Interviewer: The target is the UPF0358 protein MW0995 from Staphylococcus aureus: MAKQATMKNAALKQLTKDADEILHLIKVQLDNLTLPSCPLYEEVLDTQMFGLQKEVDFAVKLGLVDREDGKQIMLRLEKELSKLHEAFTLV

The starting design is an antibody Fv, numbered sequentially along each chain: VH: QVQLQQSGPRLVRPSQTLSLTCAISGDSISNFRYSWSWIRQSPSRGLEWLGRTNVGSSPSNDYAVSVKSRITVNPDTSRNQFTLQLNSVTPEDTALYYCARSRGRVFDRGFEYWGQGTLVTVSS VL: QSALTQPASVSGSPGQSITISCTGTSSDVGSLNYVTWYQQHPDKAPKVLLYYVSKRPSGVSSRFSGSKSGNTASLTISGLQAEDQADYHCSSLASSGTYVFGGGTKLTVL

The two are predicted to dock like this:
Amino acid sequence: MAKQATMKNAALKQLTKDADEILHLIKVQLDNLTLPSCPLYEEVLDTQMFGLQKEVDFAVKLGLVDREDGKQIMLRLEKELSKLHEAFTLV
Amino acid sequence: QVQLQQSGPRLVRPSQTLSLTCAISGDSISNFRYSWSWIRQSPSRGLEWLGRTNVGSSPSNDYAVSVKSRITVNPDTSRNQFTLQLNSVTPEDTALYYCARSRGRVFDRGFEYWGQGTLVTVSS
Amino acid sequence: QSALTQPASVSGSPGQSITISCTGTSSDVGSLNYVTWYQQHPDKAPKVLLYYVSKRPSGVSSRFSGSKSGNTASLTISGLQAEDQADYHCSSLASSGTYVFGGGTKLTVL
């Protein structure tokens, strides 16, 4: 019980950190590009989001993260990335 | 080129289940970058998004509140297609049904690819 | 009872400019910029005219422009032409992740 609760806290913390690292990676990529809609940039973001989703799914299947908490990690990241993408979208 | 080909019956009796299929060519239902939706159109309600499936999402399905209790959208990876199942239909479900592809939230560009449409009449 | 409010019809003469409004809520049109406009001619599927409020896909005339203020998005068609006669729909990807559509606007070119 206490050991599993400690593992759950660690898993949620790690997934949150991984989500924040994706956001950081995208900020760095945007600083190095002239056009945020470049196909390479979108492929990198798509791949990072897919990878995080698989990490979340794994943690949920093992009972380390509740399904709702996993959903909120993904939604928060999507919201932050949308704001970042909007800020750099120039016609 | 991405193409969406629809099939299914055009007449359904009230209380029965409306079942439509959308076959995908030029892309894969397993492509996690895209969502696959059903949208219907009627003179009284205009365009109405019903729901979608995306194998890369958790949960993989999302549905409009208005139909959530009656709808299922199922991917079929072996046939590269997805289906609409709408239970307990009434004449108000009479509409032109479309399948369509969209991207995820960050890169949303609306629905750029549509099936040919299937007019479904719900009548005795 | 569409989720987004559009005028039922709009008319204009060739060469004029017209604007079609699309009003939603703070949870859809007002929350993020995932607003799409579609043009639909009779017996055809809708075609994306603008996405992300104001971006034009390749091949769409610069006569079509878009903007958003608060919970209202606007489509403006300048230099109106006979072929612009069609139905126009707006949509929004809401913060919930669902799509909502306007009721549609029939544009008549006089």

How does it sit?

Designer: It lies across the target's helices. Heavy-chain R33, R103 and R109 form salt bridges to the acidic patch at target E42 and D46, while heavy-chain F32, V106 and F107 cover target residues including F50, L45 and L81. The light chain meets target S82, E86 and T89. Every structure and binding outcome here comes from computation, with nothing measured.

Interviewer: Heavy-chain R109 pairs with target E42, and light-chain Y52 hydrogen-bonds to target E86's backbone. Assume heavy-chain R109T and light-chain Y52E are introduced. Is binding predicted to drop?

Designer: Yes, it is, and no reliable pose emerges. Removing a positive charge and adding a negative one probably suits this acidic surface poorly.

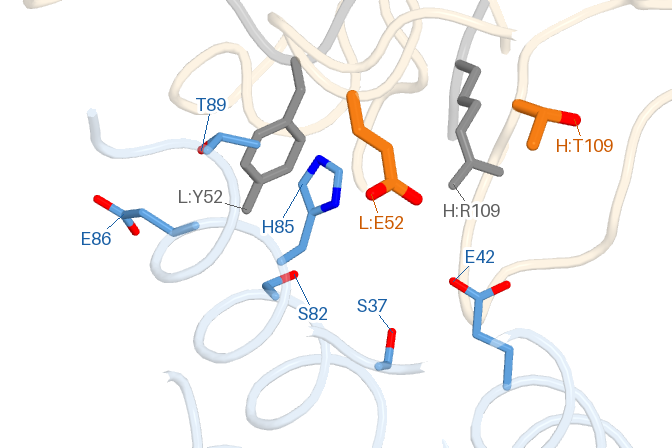
Light-chain Y52E and heavy-chain R109T with target E42 and E86, old side chains in gray, new in orange and target residues in blue. Throughout, dashed lines are the polar contacts of just the one model drawn; the text goes by what most predictions agree on, which may be fewer bonds.

Interviewer: Heavy-chain G56 and P59 only graze target Q53 and K71, respectively. Is G56A/P59W enhancing, neutral or detrimental?

Designer: Enhancing, by prediction, so this becomes the working design. The alanine rests on target F50, and the tryptophan spans target Q53, D57, R67, K71 and M74, hydrogen-bonding to D57. The extra buried surface probably helps.

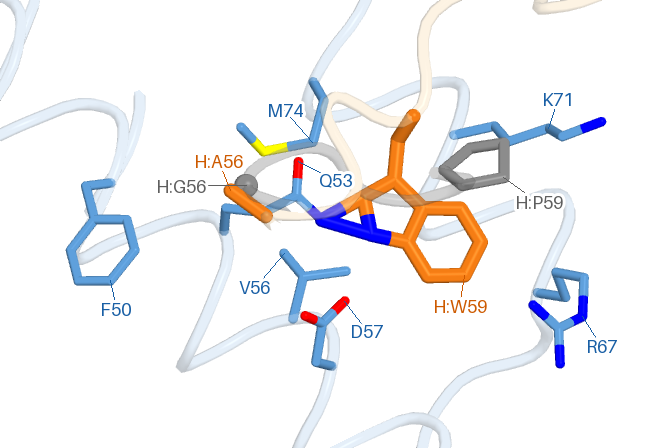
Heavy-chain G56A/P59W with target F50, Q53, D57 and R67.

Interviewer: Heavy-chain R33 pairs with target D46, and heavy-chain S60 hydrogen-bonds to target E78. Does R33I/S60Y weaken binding?

Designer: Yes, it's predicted to, and the mutant cannot be placed with confidence. Losing polar partners for two carboxylates may be the cost.

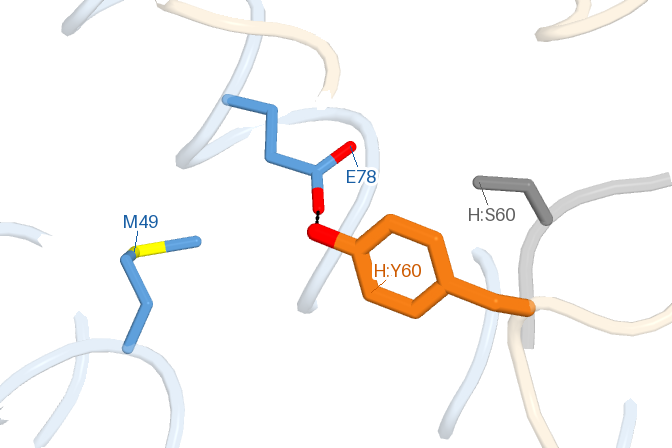
Heavy-chain S60Y with target M49 and E78.

Interviewer: Heavy-chain A56 touches target F50, and heavy-chain R103 pairs with target D46. Will the target be bound less tightly after A56G/R103K?

Designer: No, about equally tightly in the model, and the working design stands. The pose shifts and glycine only brushes target F50, but lysine bridges target E42 and D46, so keeping the charge may suffice.

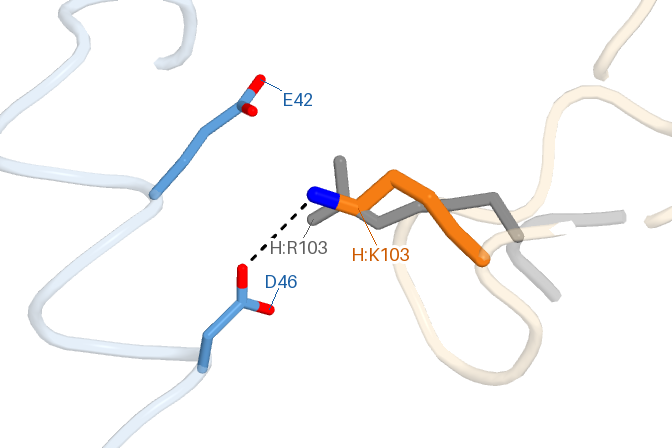
Heavy-chain R103K with target E42 and D46.

Interviewer: Heavy-chain V106 lies against target L45, L81 and H85, while heavy-chain R109 now lacks a stable partner. Does V106Y/R109Q retain, exceed or fall short of the working design's binding?

Designer: It's predicted to exceed it, and both changes are kept. In a shifted pose, tyrosine lies against target M49, M74 and E78 and hydrogen-bonds to Q53, with its backbone bonding to H85. Glutamine hardly reaches target E42. A ring with a polar tip plausibly suits this mixed surface, though either change could contribute.

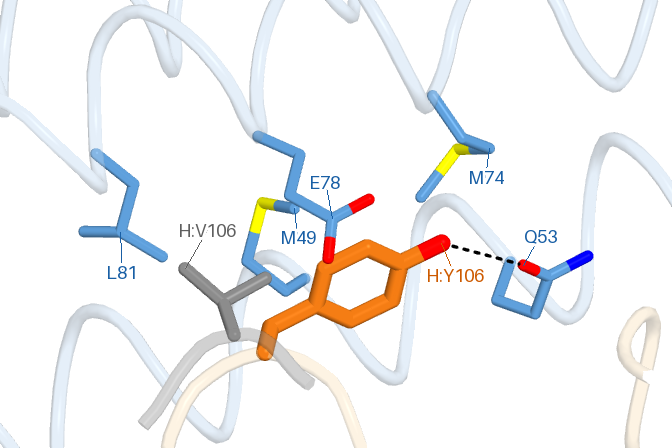
Heavy-chain V106Y with target M49, Q53, M74 and E78.

Interviewer: In this pose, neither heavy-chain W59 nor light-chain L93 holds a steady contact. Following heavy-chain W59P and light-chain L93Y, how does the mutant compare?

Designer: Its predicted binding is comparable, and it isn't adopted. Neither new residue engages the target consistently, which probably explains it.

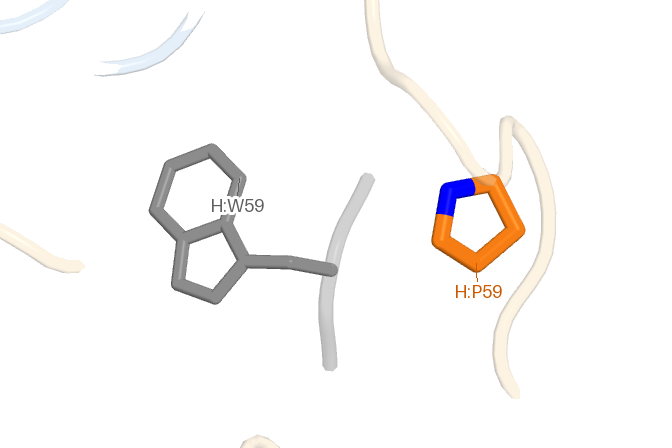
Heavy-chain W59P, with no target residue near enough to draw.

Interviewer: Heavy-chain R105 pairs with target E78, and heavy-chain Y106 covers target M49 and M74. Suppose R105A/Y106L is introduced. Is binding expected to drop?

Designer: Yes, a steep drop is predicted, with no dependable pose. Giving up a salt bridge and the tyrosine's ring and hydroxyl together is the likely cause.

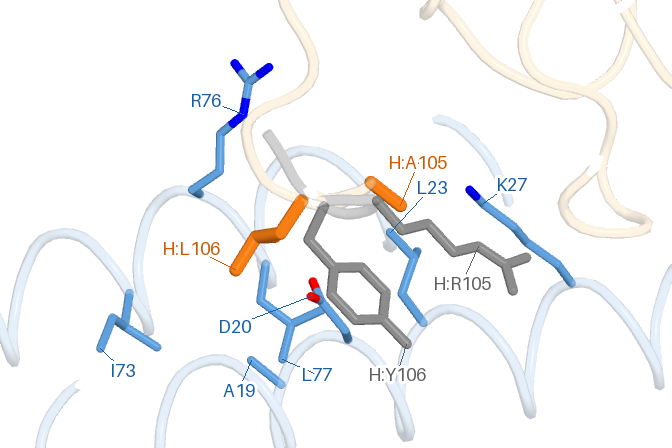
Heavy-chain R105A/Y106L with target L23, I73, R76 and L77.

Interviewer: Heavy-chain R33 contacts target E43, D46 and T47, and light-chain N33 hydrogen-bonds to target S82 and E86. How would you classify heavy-chain R33S with light-chain N33H?

Designer: Detrimental to predicted affinity. The pose shifts, with serine hydrogen-bonding to target E43 and histidine just skimming target E78 and S82. That apparently doesn't replace the lost salt bridge and hydrogen bonds.

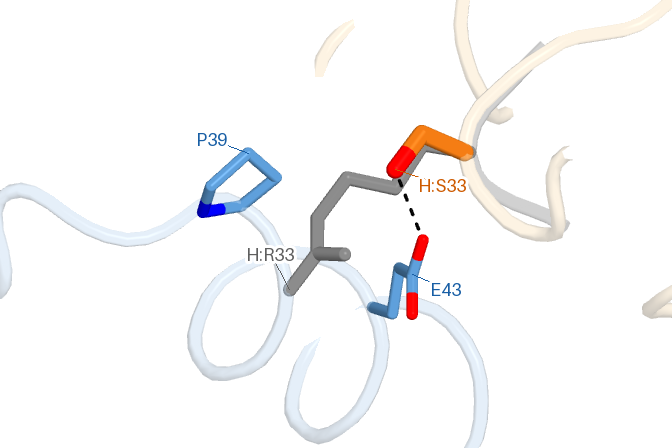
Heavy-chain R33S with target P39 and E43.

Interviewer: Heavy-chain F32 rests on target F50, and light-chain Y52 on target H85. Does heavy-chain F32A with light-chain Y52K weaken binding?

Designer: Yes, in the prediction it does. The antibody sits differently, with alanine against target P39 and L40 and lysine hydrogen-bonded to target H85. One or both rings may help hold the earlier orientation.

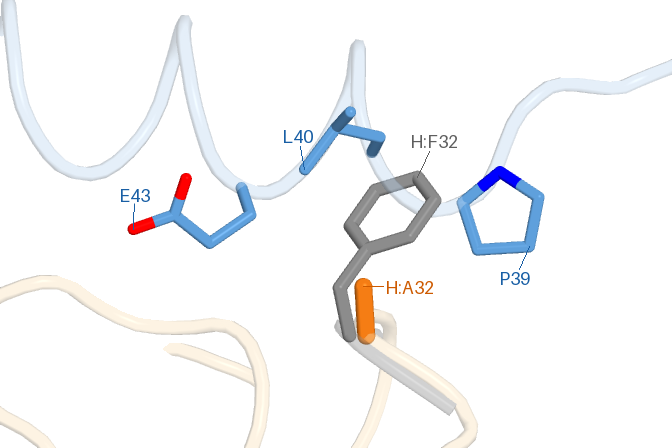
Heavy-chain F32A with target P39, L40 and E43.

Interviewer: Heavy-chain A56 still touches target F50, while heavy-chain W59 has no regular partner. Will the target be held less tightly after A56G/W59P?

Designer: No, predicted binding is about level, so the working design stays. Glycine's backbone hydrogen-bonds to target K54, and proline finds no lasting contact. This undoes the earlier helpful pair, which seems to matter less since the pose moved.

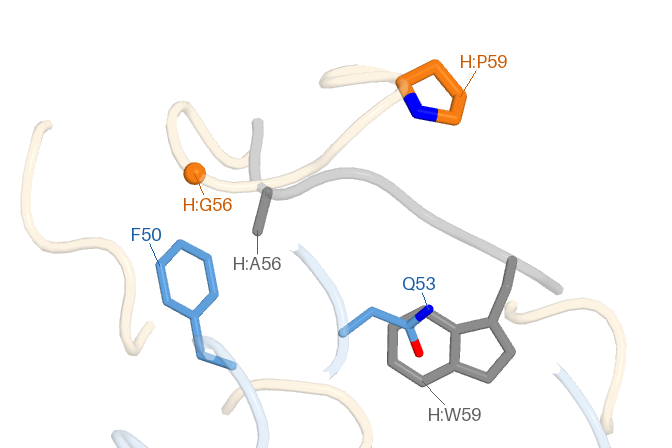
Heavy-chain A56G/W59P with target F50 and Q53.

Interviewer: Heavy-chain W59 remains unengaged, and heavy-chain Y106 reaches target M49, Q53 and M74. Does W59P/Y106I match, exceed or fall short of the working design?

Designer: It falls far short in predicted binding. The pose shifts, putting proline against target R67 and isoleucine against target L45, E78 and L81. Since other mutants tolerate this proline, I suspect the loss of tyrosine's reach.

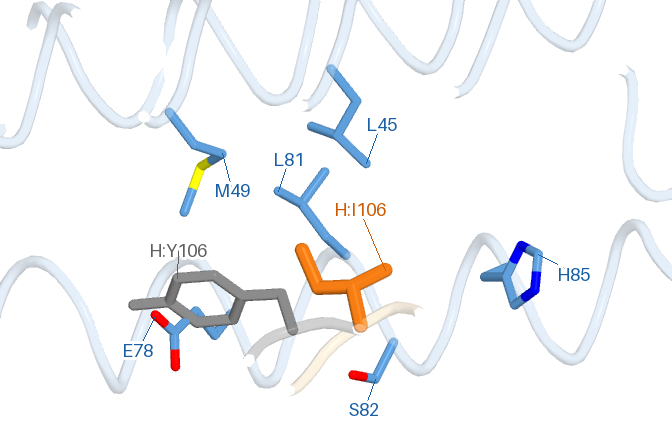
Heavy-chain Y106I with target L45, E78 and L81.

Interviewer: Light-chain S54 hydrogen-bonds to target T89. Following light-chain S54N, with W59P at that unengaged heavy-chain position, how does binding compare?

Designer: It's predicted to be better, and this becomes the working design. Asparagine only grazes target T89, and proline has no stable contact, so their own contacts don't explain the gain. Hydrogen bonds appearing elsewhere may contribute, from heavy-chain S58 to target K61 and from light-chain Y34 to target E78.

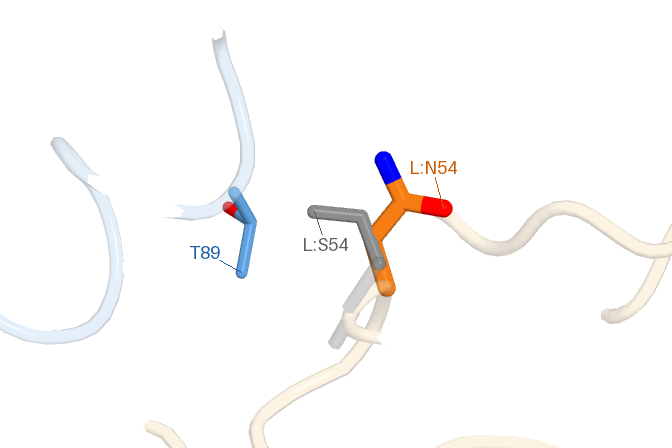
Light-chain S54N with target T89.

Interviewer: Neither heavy-chain P59 nor light-chain S31 touches the target consistently. Assume heavy-chain P59W and light-chain S31R go in. Is binding predicted to drop?

Designer: No, it's predicted to stay level, and neither is kept. Tryptophan finds no steady partner, while arginine pairs with target E78. Heavy-chain R105 loses its bridge to that same glutamate, and heavy-chain R33 its bridge to target D46, so gains and losses may cancel.

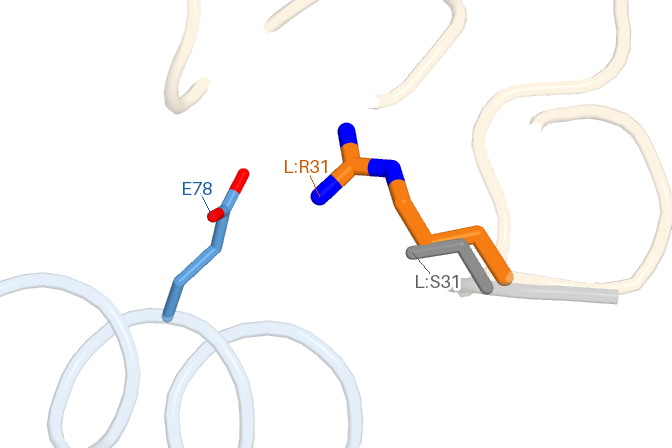
Light-chain S31R with target E78.

Interviewer: Light-chain Y52 rests on target H85, and light-chain K55 pairs with target E42 and touches T89. Is Y52N/K55Q enhancing, neutral or detrimental?

Designer: Neutral in the model, leaving the working design unchanged. Asparagine scarcely meets target H85, but glutamine hydrogen-bonds to that residue's backbone and to target T89, perhaps making up for the lost ring and charge.

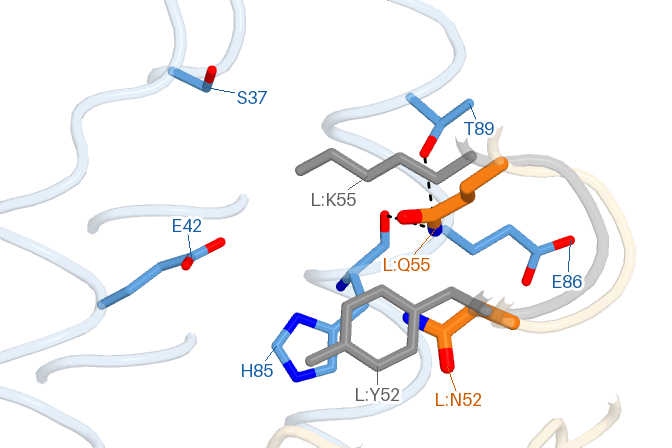
Light-chain Y52N/K55Q with target E42, H85 and T89.

Interviewer: Heavy-chain P59 and G104 both lack stable contacts. Does P59W/G104Y weaken binding?

Designer: Yes, predicted binding weakens. Yet tryptophan covers target D57, V60, K61 and R67, and tyrosine meets target F50. Hydrogen bonds to target K54 and K61 disappear elsewhere, and the loop may need glycine's flexibility, but the cause is uncertain.

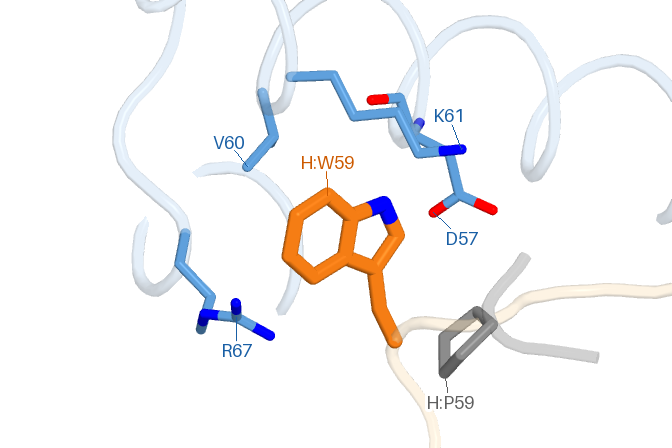
Heavy-chain P59W with target D57, V60, K61 and R67.

Interviewer: Heavy-chain Y106 still reaches target M49, Q53 and M74, and light-chain L32 lies against target E78 and K79. Will the target be bound less tightly after heavy-chain Y106N and light-chain L32S?

Designer: Yes, less tightly, as modelled. Asparagine touches target E78 and L81 and keeps the backbone bond to H85, but misses the methionines, and serine has no firm contact. Both smaller side chains probably bury less nonpolar surface.

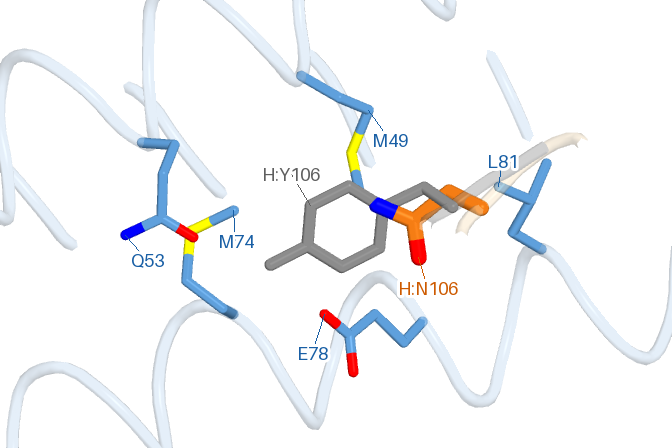
Heavy-chain Y106N with target M49, M74, E78 and L81.

Interviewer: Heavy-chain S60 now has no steady partner, and heavy-chain Y106 keeps those same contacts. Does S60R/Y106I retain, exceed or fall short of the working design's binding?

Designer: It's predicted to fall far short, with no trustworthy pose. Isoleucine lacks the ring and hydroxyl, which again seems costly, though the arginine may share the blame.

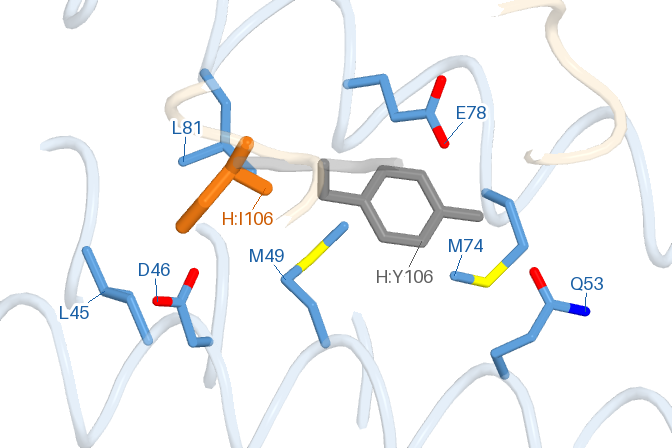
Heavy-chain Y106I with target M49, Q53, M74 and E78.

Interviewer: Which design comes out best overall?

Designer: The one with heavy-chain G56A/V106Y/R109Q and light-chain S54N: VH: QVQLQQSGPRLVRPSQTLSLTCAISGDSISNFRYSWSWIRQSPSRGLEWLGRTNVASSPSNDYAVSVKSRITVNPDTSRNQFTLQLNSVTPEDTALYYCARSRGRYFDQGFEYWGQGTLVTVSS VL: QSALTQPASVSGSPGQSITISCTGTSSDVGSLNYVTWYQQHPDKAPKVLLYYVNKRPSGVSSRFSGSKSGNTASLTISGLQAEDQADYHCSSLASSGTYVFGGGTKLTVL

Its predicted binding is far better than the starting design's, with moderate confidence in the modelled interface.

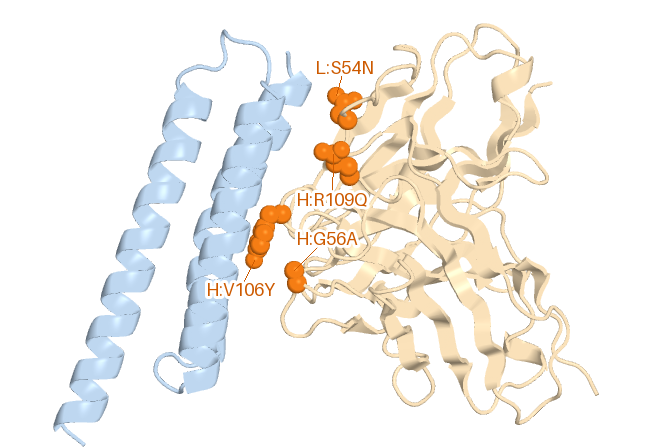
The whole final complex, with the target pale blue, the binder pale orange and side chains that differ from the start as orange spheres.

Interviewer: What does this target want from a binder?

Designer: Since the changes come in pairs, individual roles are inferences. The predictions chiefly favor tyrosine at heavy-chain 106, covering target M49 and M74 and hydrogen-bonding to Q53. Every mutant replacing it with leucine, isoleucine or asparagine fares worse. Around it they favor aromatic packing, with heavy-chain F32 on target F50 and heavy-chain F107 on target L45, L81 and H85.

They also favor positive side chains at heavy-chain 33, 103 and 105, facing target D46 and E78, with lysine apparently acceptable at 103. Light-chain L32 and N33 add nonpolar packing and hydrogen bonding around target K79 and S82. Heavy-chain 56 and 59 look tolerant in this pose, and light-chain 52 and 55 accept neutral amides together.

The predictions argue against making the binder more negative at the acidic face, shrinking its central aromatic side chains, or adding bulk at heavy-chain 59 and 104 together, where new contacts come with the loss of existing ones.